Side-chain swaps in a nanobody against an Asp23/Gls24 family protein

The target is an Asp23/Gls24 family envelope stress response protein from Chloroflexota.

Target sequence: MLGTSEGIQETIPGRIIVAPQVLRDIVHQTIAQIPGVARLAAARVGPWSLSGGVRLTIIEDRVRIDLALVVRPDVPFREVARQVQEEVARAIRDLTGLEVAAVNVLIADVEVEDRGPSPAPGSSGGA

Starting nanobody, numbered sequentially along the chain: QVQLVESGGGLVQPGGSLRLSCAASGRTFSSSNVPLIAWFRQAPGQGLEAVATILVIFGRTYYADSVKGRFTISRDNSKNTLYLQMNSLRAEDTAVYYCAAFIRGPNNRWYWGQGTLVTVSS

Folding the sequences together gives this model.
């Protein structure tokens, strides 16, 4: 269904779409503030070919956000996922005015022992 | 009451340059309640395209691939004005250009100018 924001002046053309790179950056910055998240997962997460661990689907004036995360081991995974869902949805609404249809979270991996990002494809390397 | 007014459009030859301005009143572009400011364009028979965006809260700028390297978005907070410098113009840049801002408040909504026409033609 094509929606228009009729609260905008009548002379404004059609549907308004925030550029995907803006939305991805909002997601990245929001997640960076969540203590239980180590990082977004690499682009090769199962059937999800995610640009930087984020897939955006814009349907009319709503956005669906699919995330793949590497989480820290000391925080319950369900709490991290719920916090990510809440904070990402809030940030998108507050910064762009778009409606959020869903925020889907895949826990792709668990970071072990304070090491940085995985250094090689297909292995959990050392620090 | 927020108003956005564009200026600077016109007829220009391919390879030429134009600078668009958008003056805001009623709310400043630097207010913490204005997280996004942008230029959009709509060519005849086409959908609306985000050309350049400032994500104010993070101090980041973004460009459509079709204009990257040729267009520059900027603002002058002392004049409450948003700019779009358009260089190396091409026929496909012909469009109505709109200034827009997302403003938080009692009604979180986008505000738009009435648009300024840019025609790139020999």
């Amino acid at each position: 269904m094509l929606g228009t924001s009729e609260g905008i002046q009548e002379t404004i053309p059609g549907r308004i779409i925030v550029a995907p790179q803006v939305l991805r950056d909002i997601v990245h910055q929001t997640i960076a503030q969540i203590p239980g998240v180590a990082r977004l997962a690499a682009a090769r997460v199962g059937p999800w070919s995610l640009s930087g661990g984020v897939r955006l689907t814009i349907i009319e004036d709503r956005v669906r956000i699919d995330l793949a995360l590497v989480v820290r081991p000391d925080v319950p995974f369900r709490e991290v996922a719920r916090q990510v869902q809440e904070e990402v949805a809030r940030a998108i609404r507050d910064l762009t005015g778009l409606e959020v249809a869903a925020v889907n979270v895949l826990i792709a991996d668990v970071e072990v022992e304070d090491r940085g990002p995985s250094p090689a494809p297909g292995s959990s390397g050392g620090a | 009451q927020v108003q956005l007014v564009e200026s600077g459009g016109g007829l220009v030859q391919p390879g030429g340059s134009l600078r668009l301005s958008c003056a805001a009143s009623g709310r400043t572009f630097s207010s913490s309640n204005v997280p996004l400011i942008a230029w959009f364009r709509q060519a005849p028979g086409q959908g609306l395209e985000a050309v350049a965006t400032i994500l104010v809260i993070f101090g980041r700028t973004y460009y459509a691939d079709s204009v990257k390297g040729r267009f520059t978005i900027s603002r002058d907070n002392s004049k409450n004005t948003l700019y779009l410098q358009m260089n190396s113009l091409r026929a496909e840049d012909t469009a109505v250009y709109y200034c827009a801002a997302f403003i938080r408040g009692p009604n979180n909504r986008w505000y738009w100018g009435q648009g300024t026409l840019v025609t790139v033609s020999s």

None of these binders has been made or tested, so every structure and binding effect described here is a prediction.

1. What happens when W110→F puts a smaller aromatic ring in the binder's CDR3? Predicted binding is greatly reduced. W110 forms a hydrogen bond to the backbone of target T96, whereas the variant cannot be placed reliably on the target. Phenylalanine lacks the ring NH that lets tryptophan donate such a bond, which suggests that aromatic character alone is not enough here. The starting sequence remains the working design.

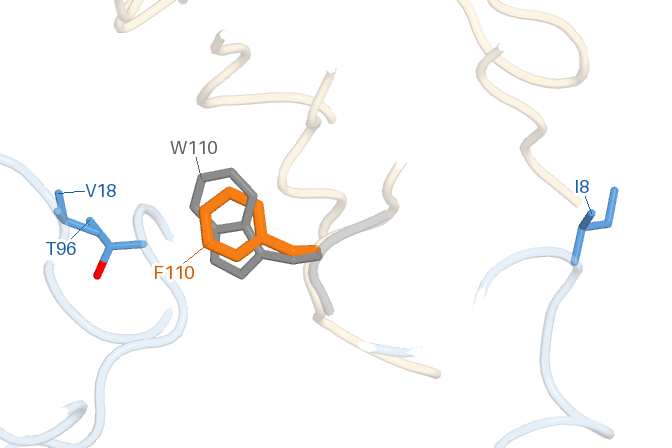
W110→F near target I8, V18 and T96, with the old side chain in gray, the new one in orange and target residues in blue. Throughout, dashed lines are the polar contacts of just the one model drawn; the discussion ignores those that don't recur across predictions.

2. How does the binder fare with two leucines, F58→L/R104→L? Predicted binding is reduced, and neither swap is kept. F58 in CDR2 rests against target I26, Q29 and L95, while R104 in CDR3 lies against target D94. The variant's position is too uncertain to show new contacts. Losing the broad ring could matter, as could losing a positive charge beside an aspartate, but this trial cannot separate the two.

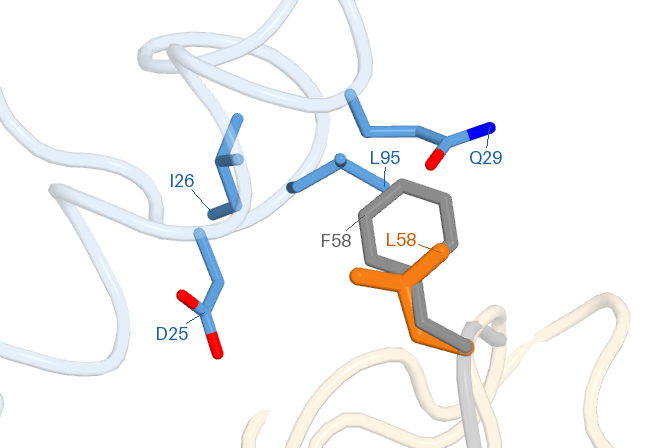
F58→L with target D25, I26, Q29 and L95.

3. What do the neighboring CDR2 swaps G59→N/R60→K do? They improve predicted binding, and both enter the working design. R60 lies against target D25 and forms a salt bridge with it; K60 keeps the bridge without the close packing. Position 59 makes no lasting target contact as either glycine or asparagine. Elsewhere, binder Y98 gains a contact with target I12. Lysine seems sufficient to pair with the aspartate, and asparagine may influence the loop's shape, but neither swap can be credited alone.

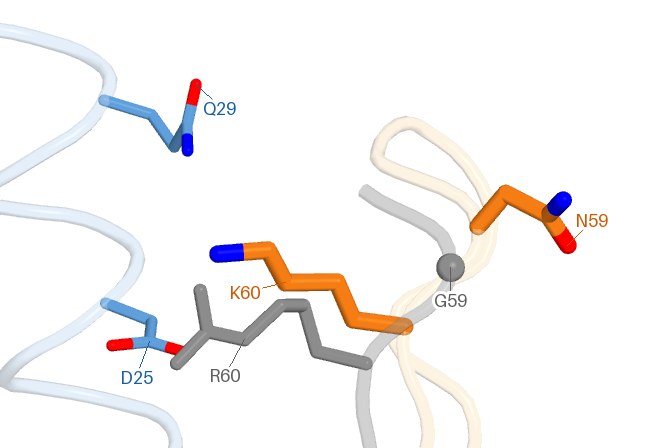
G59→N/R60→K with target D25 and Q29.

4. Does valine suit both CDR1 and CDR2, as in P35→V/Y62→V? Predicted binding is sharply reduced, so the working design stands. Binder P35 touches target L95, while Y62 covers Q21, V22 and D25 on a target helix and hydrogen-bonds to D25. No dependable complex emerges with the valines. Valine has neither the reach nor the hydroxyl of tyrosine, a plausible source of the loss, although the proline swap may contribute.

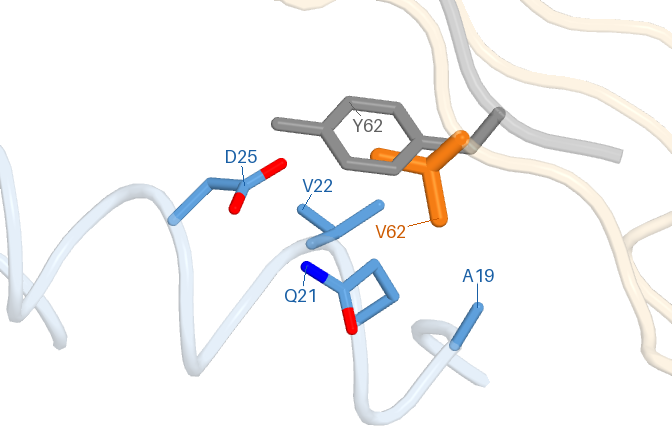
Y62→V with target A19, Q21, V22 and D25.

5. What comes of replacing two CDR3 arginines through R104→K/R109→W? The pair reduces predicted binding and is set aside. K104 stays against target D94 and adds a salt bridge to it. W109 reaches target Q9, where R109 has no consistent partner, and the binder shifts on the target. These contacts look like gains and do not explain the result, a reminder that an added interaction need not make a better design.

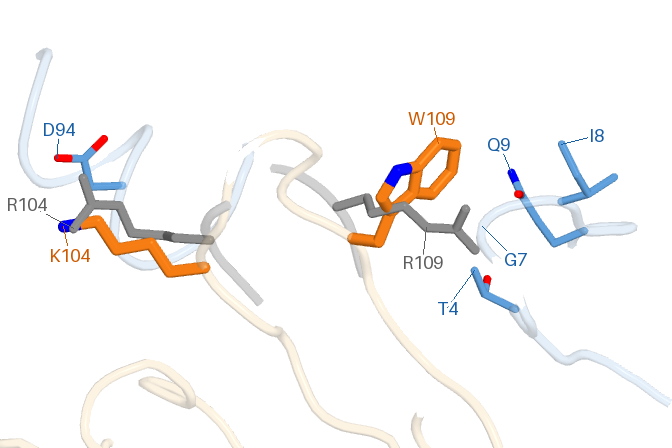
R104→K/R109→W with target residues including I8, Q9 and D94.

6. What if one aromatic residue grows while another gives way to a small side chain, in Y62→W/W110→V? Predicted binding is greatly reduced, and the pair is dropped. In the working design, Y62 hydrogen-bonds to target D25, and W110 touches target I16 while bonding to the backbone of T96. The variant has no trustworthy placement. Valine's side chain cannot make that backbone bond, and tryptophan may fit poorly where tyrosine meets the helix, so either site could be responsible.

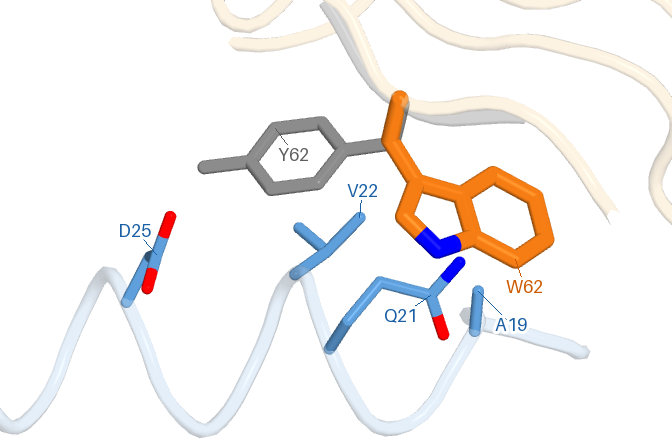
Y62→W, laid onto the working design's pose, with target A19, Q21, V22 and D25.

7. How much difference does F102→M make in CDR3? Predicted binding is essentially unchanged. Methionine covers target L95, T96 and G97, just as phenylalanine does. Binder N108 gains a hydrogen bond to the backbone of target R93, while binder Y98 loses touch with target I12. A long, flexible nonpolar side chain apparently can stand in for the ring on this surface. With no clear advantage to the swap, the working design keeps F102.

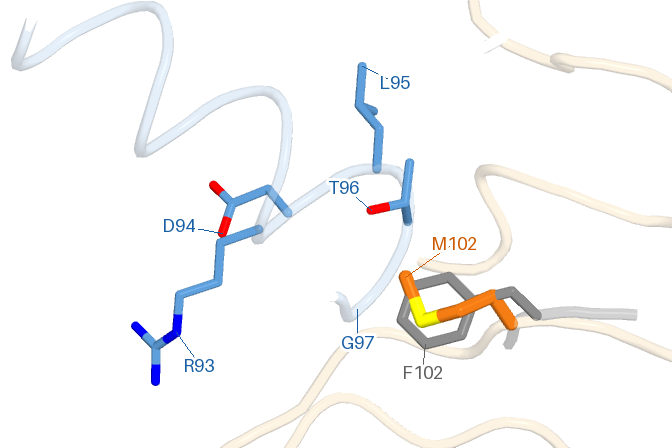
F102→M with the target stretch from R93 to G97.

8. What does a large aromatic residue do in CDR1, with P35→Y? It brings a large reduction in predicted binding, and proline stays. The compact P35 sits against target L95, but with tyrosine the binder's location becomes uncertain. The ring may be too bulky for the space beside that leucine, or it may push CDR1 into a less suitable shape.

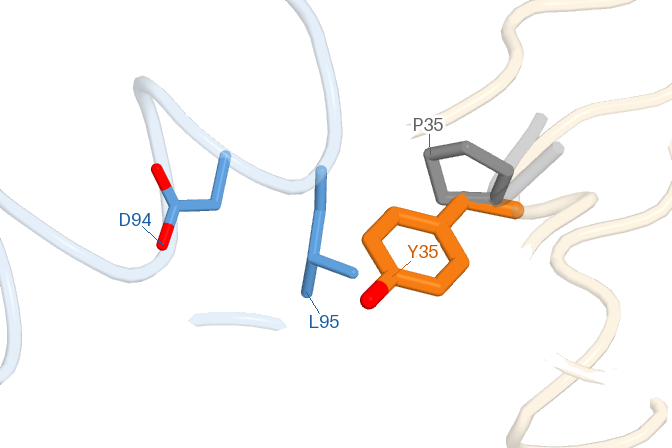
P35→Y with target D94 and L95.

9. How does the design respond when R104→D/R109→S changes the charge of CDR3? Predicted binding is strongly reduced, and both arginines remain. R104 lies against target D94, while R109 has no persistent contact; the variant yields no reliable arrangement to compare. An aspartate at 104 would put one negative charge beside another, so repulsion is a reasonable inference, though an effect of the serine cannot be excluded.

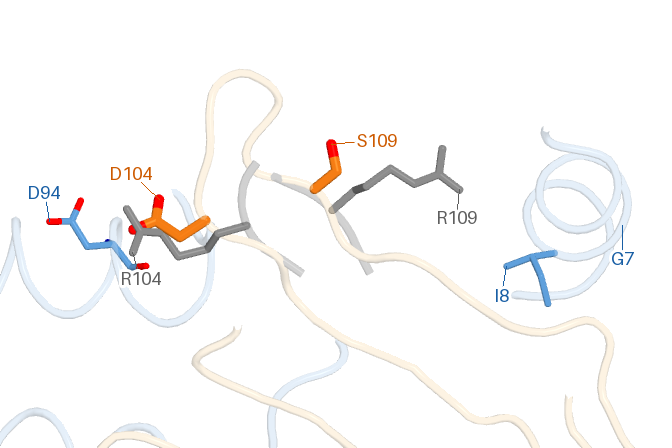
R104→D/R109→S with target G7, I8 and D94.

10. Can a ring and a positive charge trade places in CDR3, through F102→K/R104→Y? This trial greatly reduces predicted binding and is not carried forward. F102 normally covers target L95, T96 and G97, with R104 beside D94, and the new contacts cannot be assigned with confidence. Lysine would bring a charge to a surface that accepts phenylalanine or methionine, while tyrosine would remove one from beside the aspartate. Both may be mismatches.

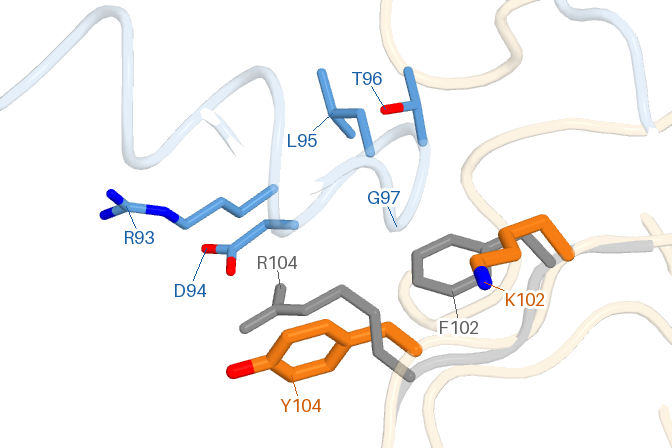
F102→K/R104→Y with target R93, D94, L95, T96 and G97.

11. What does Y62→V do on its own? Predicted binding is greatly reduced, so Y62 is retained. Tyrosine spans target Q21, V22 and D25 and hydrogen-bonds to D25, whereas the valine variant finds no well-defined position. Unlike trial 4, this comparison isolates the swap and shows that it suffices for a large loss. A short, branched side chain probably leaves the helix face uncovered and the aspartate without one of its partners.

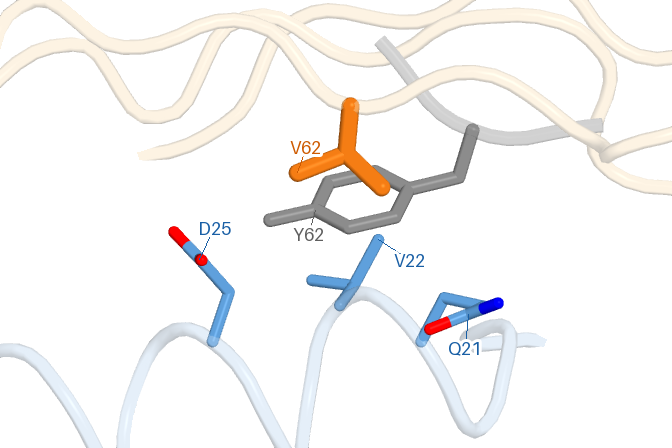
Y62→V with target Q21, V22 and D25.

12. What if two nonpolar residues become smaller but stay nonpolar, as in L55→V/F102→V? The result is a steep reduction in predicted binding, and the working design is left as it is. L55 in CDR2 meets target I26, and F102 lies over target L95 through G97. How the variant would sit is unclear. Valine may be too short to reach one or both surfaces, which would fit the tolerance for the longer methionine at 102.

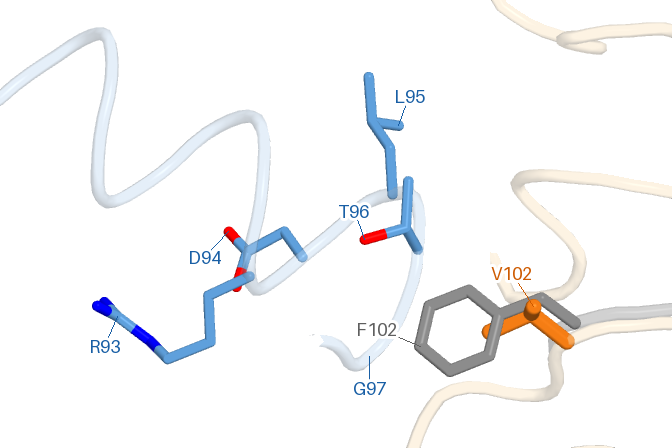
F102→V with target residues R93 through G97.

13. What is the effect of adding a hydroxyl in CDR2 with F58→Y? Predicted binding is improved, and Y58 joins the working design. Just before the swap, F58 touches target I26 and Q29; afterward the binder shifts, and Y58 rests against Q29 alone. A ring with a polar tip may suit the surroundings of this glutamine better. No new hydrogen bond appears, however, so the contacts do not establish the reason.

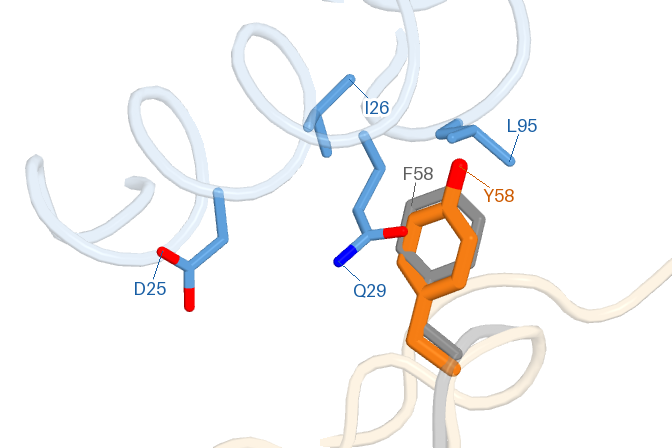
F58→Y with target D25, I26, Q29 and L95.

14. What follows from placing glycines in CDR1 and CDR3 with P35→G/N108→G? Together they improve predicted binding, and both are kept. G35 only grazes target L95, which P35 contacts more fully, and position 108 has no stable contact before or after. As the binder repositions, its L36 leaves target L95 and gains V18, while its R104 gains a salt bridge to target D94 and a contact with L95. Glycine's small size and flexibility may let the neighbors settle more favorably, though the share due to each swap is unknown.

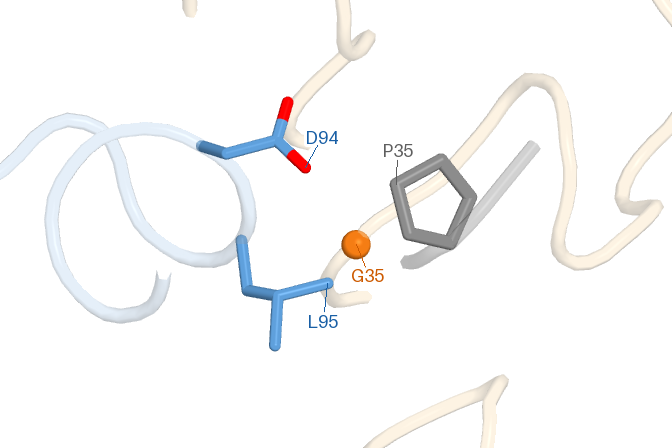
P35→G with target D94 and L95.

15. How well does methionine serve in Y62→M/R104→M? Predicted binding is severely reduced, and neither swap is adopted. Y62 lies across target Q21, V22 and D25 with a hydrogen bond to D25, and R104 now pairs with target D94 while touching L95. The variant gives no credible bound arrangement. Methionine offers nonpolar length but neither a hydroxyl nor a charge, so the loss may reflect taking a partner from each target aspartate.

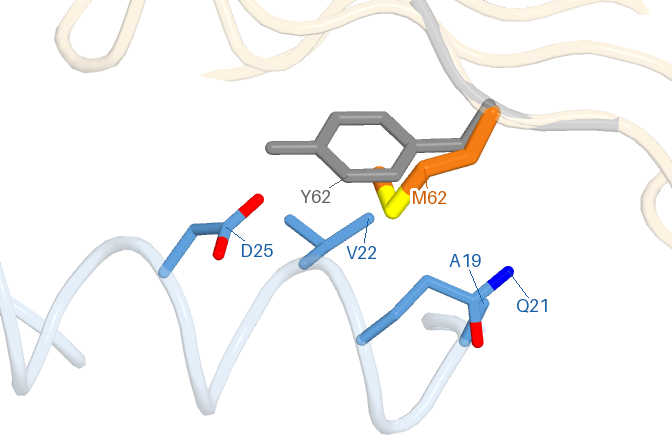
Y62→M, overlaid on the working design's pose, with target A19, Q21, V22 and D25.

16. What happens when Y58→Q exchanges the CDR2 ring for a flexible amide? Predicted binding is reduced, and tyrosine stays. Y58 leans on target Q29, while Q58 touches both D25 and Q29 and hydrogen-bonds to Q29 and the backbone of D25. The added bonds do not account for the outcome. Perhaps they mostly replace bonds to water, and so fail to compensate for giving up a broad, rigid ring.

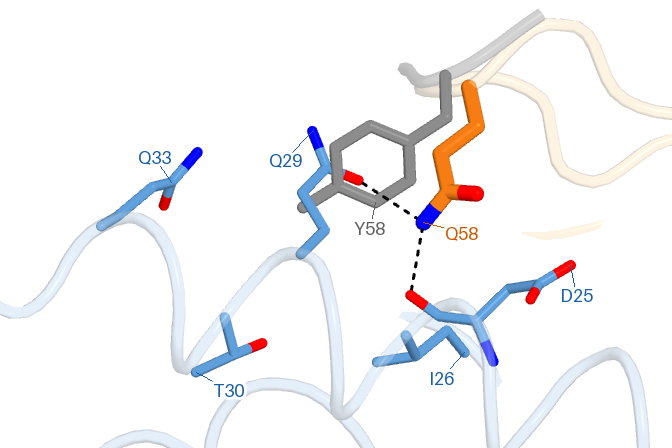
Y58→Q with target D25, I26, Q29, T30 and Q33.

17. Where do two asparagines, Y58→N/W110→N, leave the design? They leave predicted binding greatly reduced and are discarded. Y58 contacts target Q29 and W110 bonds to the backbone of target T96, but the variant cannot be positioned with any certainty. Asparagine can donate a hydrogen bond, yet it is probably too short to replace tryptophan's, and it lacks the surface of either ring. Both positions have already proved sensitive to single swaps, so both may contribute.

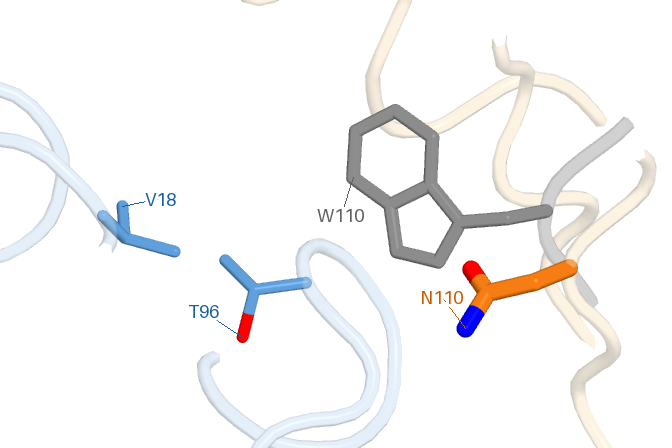
W110→N with target V18 and T96.

18. How does CDR2 take to T53→V/Y58→K? Predicted binding is reduced by a wide margin, and the working design holds. T53 just brushes target V22, and V53 has no sustained contact. K58 still lies against target Q29, and binder W112 gains a contact with target Q9. These modest changes do not explain so large a loss. Removing the ring at 58 is a candidate, in line with trial 16, but the valine may also matter.

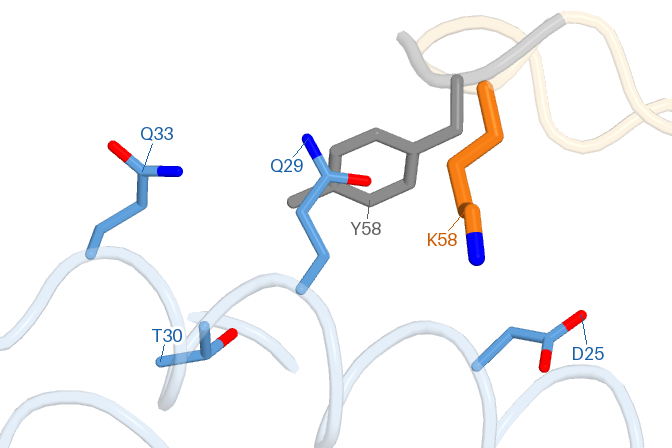
Y58→K with target D25, Q29, T30 and Q33.

The best design in the series is the working design from trial 14. It carries P35→G/F58→Y/G59→N/R60→K/N108→G, and its predicted binding is greatly improved over the start, with a confidently modelled interface.

Final sequence: QVQLVESGGGLVQPGGSLRLSCAASGRTFSSSNVGLIAWFRQAPGQGLEAVATILVIYNKTYYADSVKGRFTISRDNSKNTLYLQMNSLRAEDTAVYYCAAFIRGPNGRWYWGQGTLVTVSS

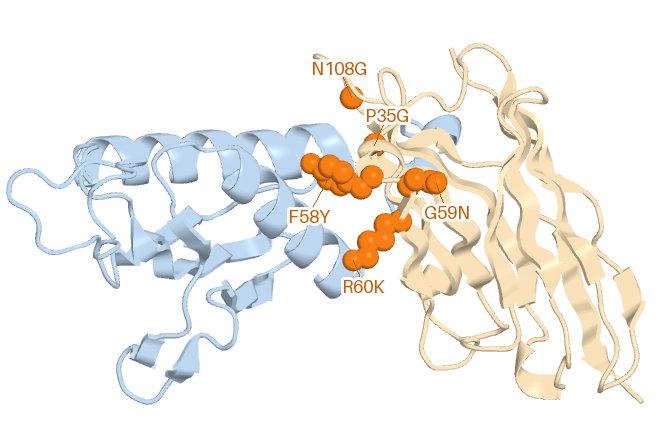
The whole final complex, with the target in pale blue, the binder in pale orange and side chains that differ from the start as orange spheres.

Against this target, the predictions favor a binder that combines nonpolar coverage with partners for two aspartates, D25 and D94. On the target helix bearing D25, they favor tyrosine at binder position 62 to span Q21, V22 and D25 and supply a hydrogen bond. Beside it, a positive residue at 60 pairs with D25, L55 meets target I26, and an aromatic ring at 58, preferably tyrosine, rests on target Q29.

Around target D94 to G97, the predictions favor arginine at binder position 104, phenylalanine or methionine at 102, and tryptophan at 110 for its bond to the T96 backbone. Nonpolar binder residues complete the modelled interface: L36 against target V18 and T96, I57 against L95, and framework L48 and W112 against I12. Glycines at binder positions 35 and 108 are favored as a pair.

The clearest things to avoid, judging from single swaps, are tyrosine at 35, glutamine at 58, valine at 62 and phenylalanine at 110. Paired swaps also caution against shortening 55 and 102 together, charging 102, or removing the positive charge at 104. Extra hydrogen bonds or salt bridges alone do not ensure improved predicted binding.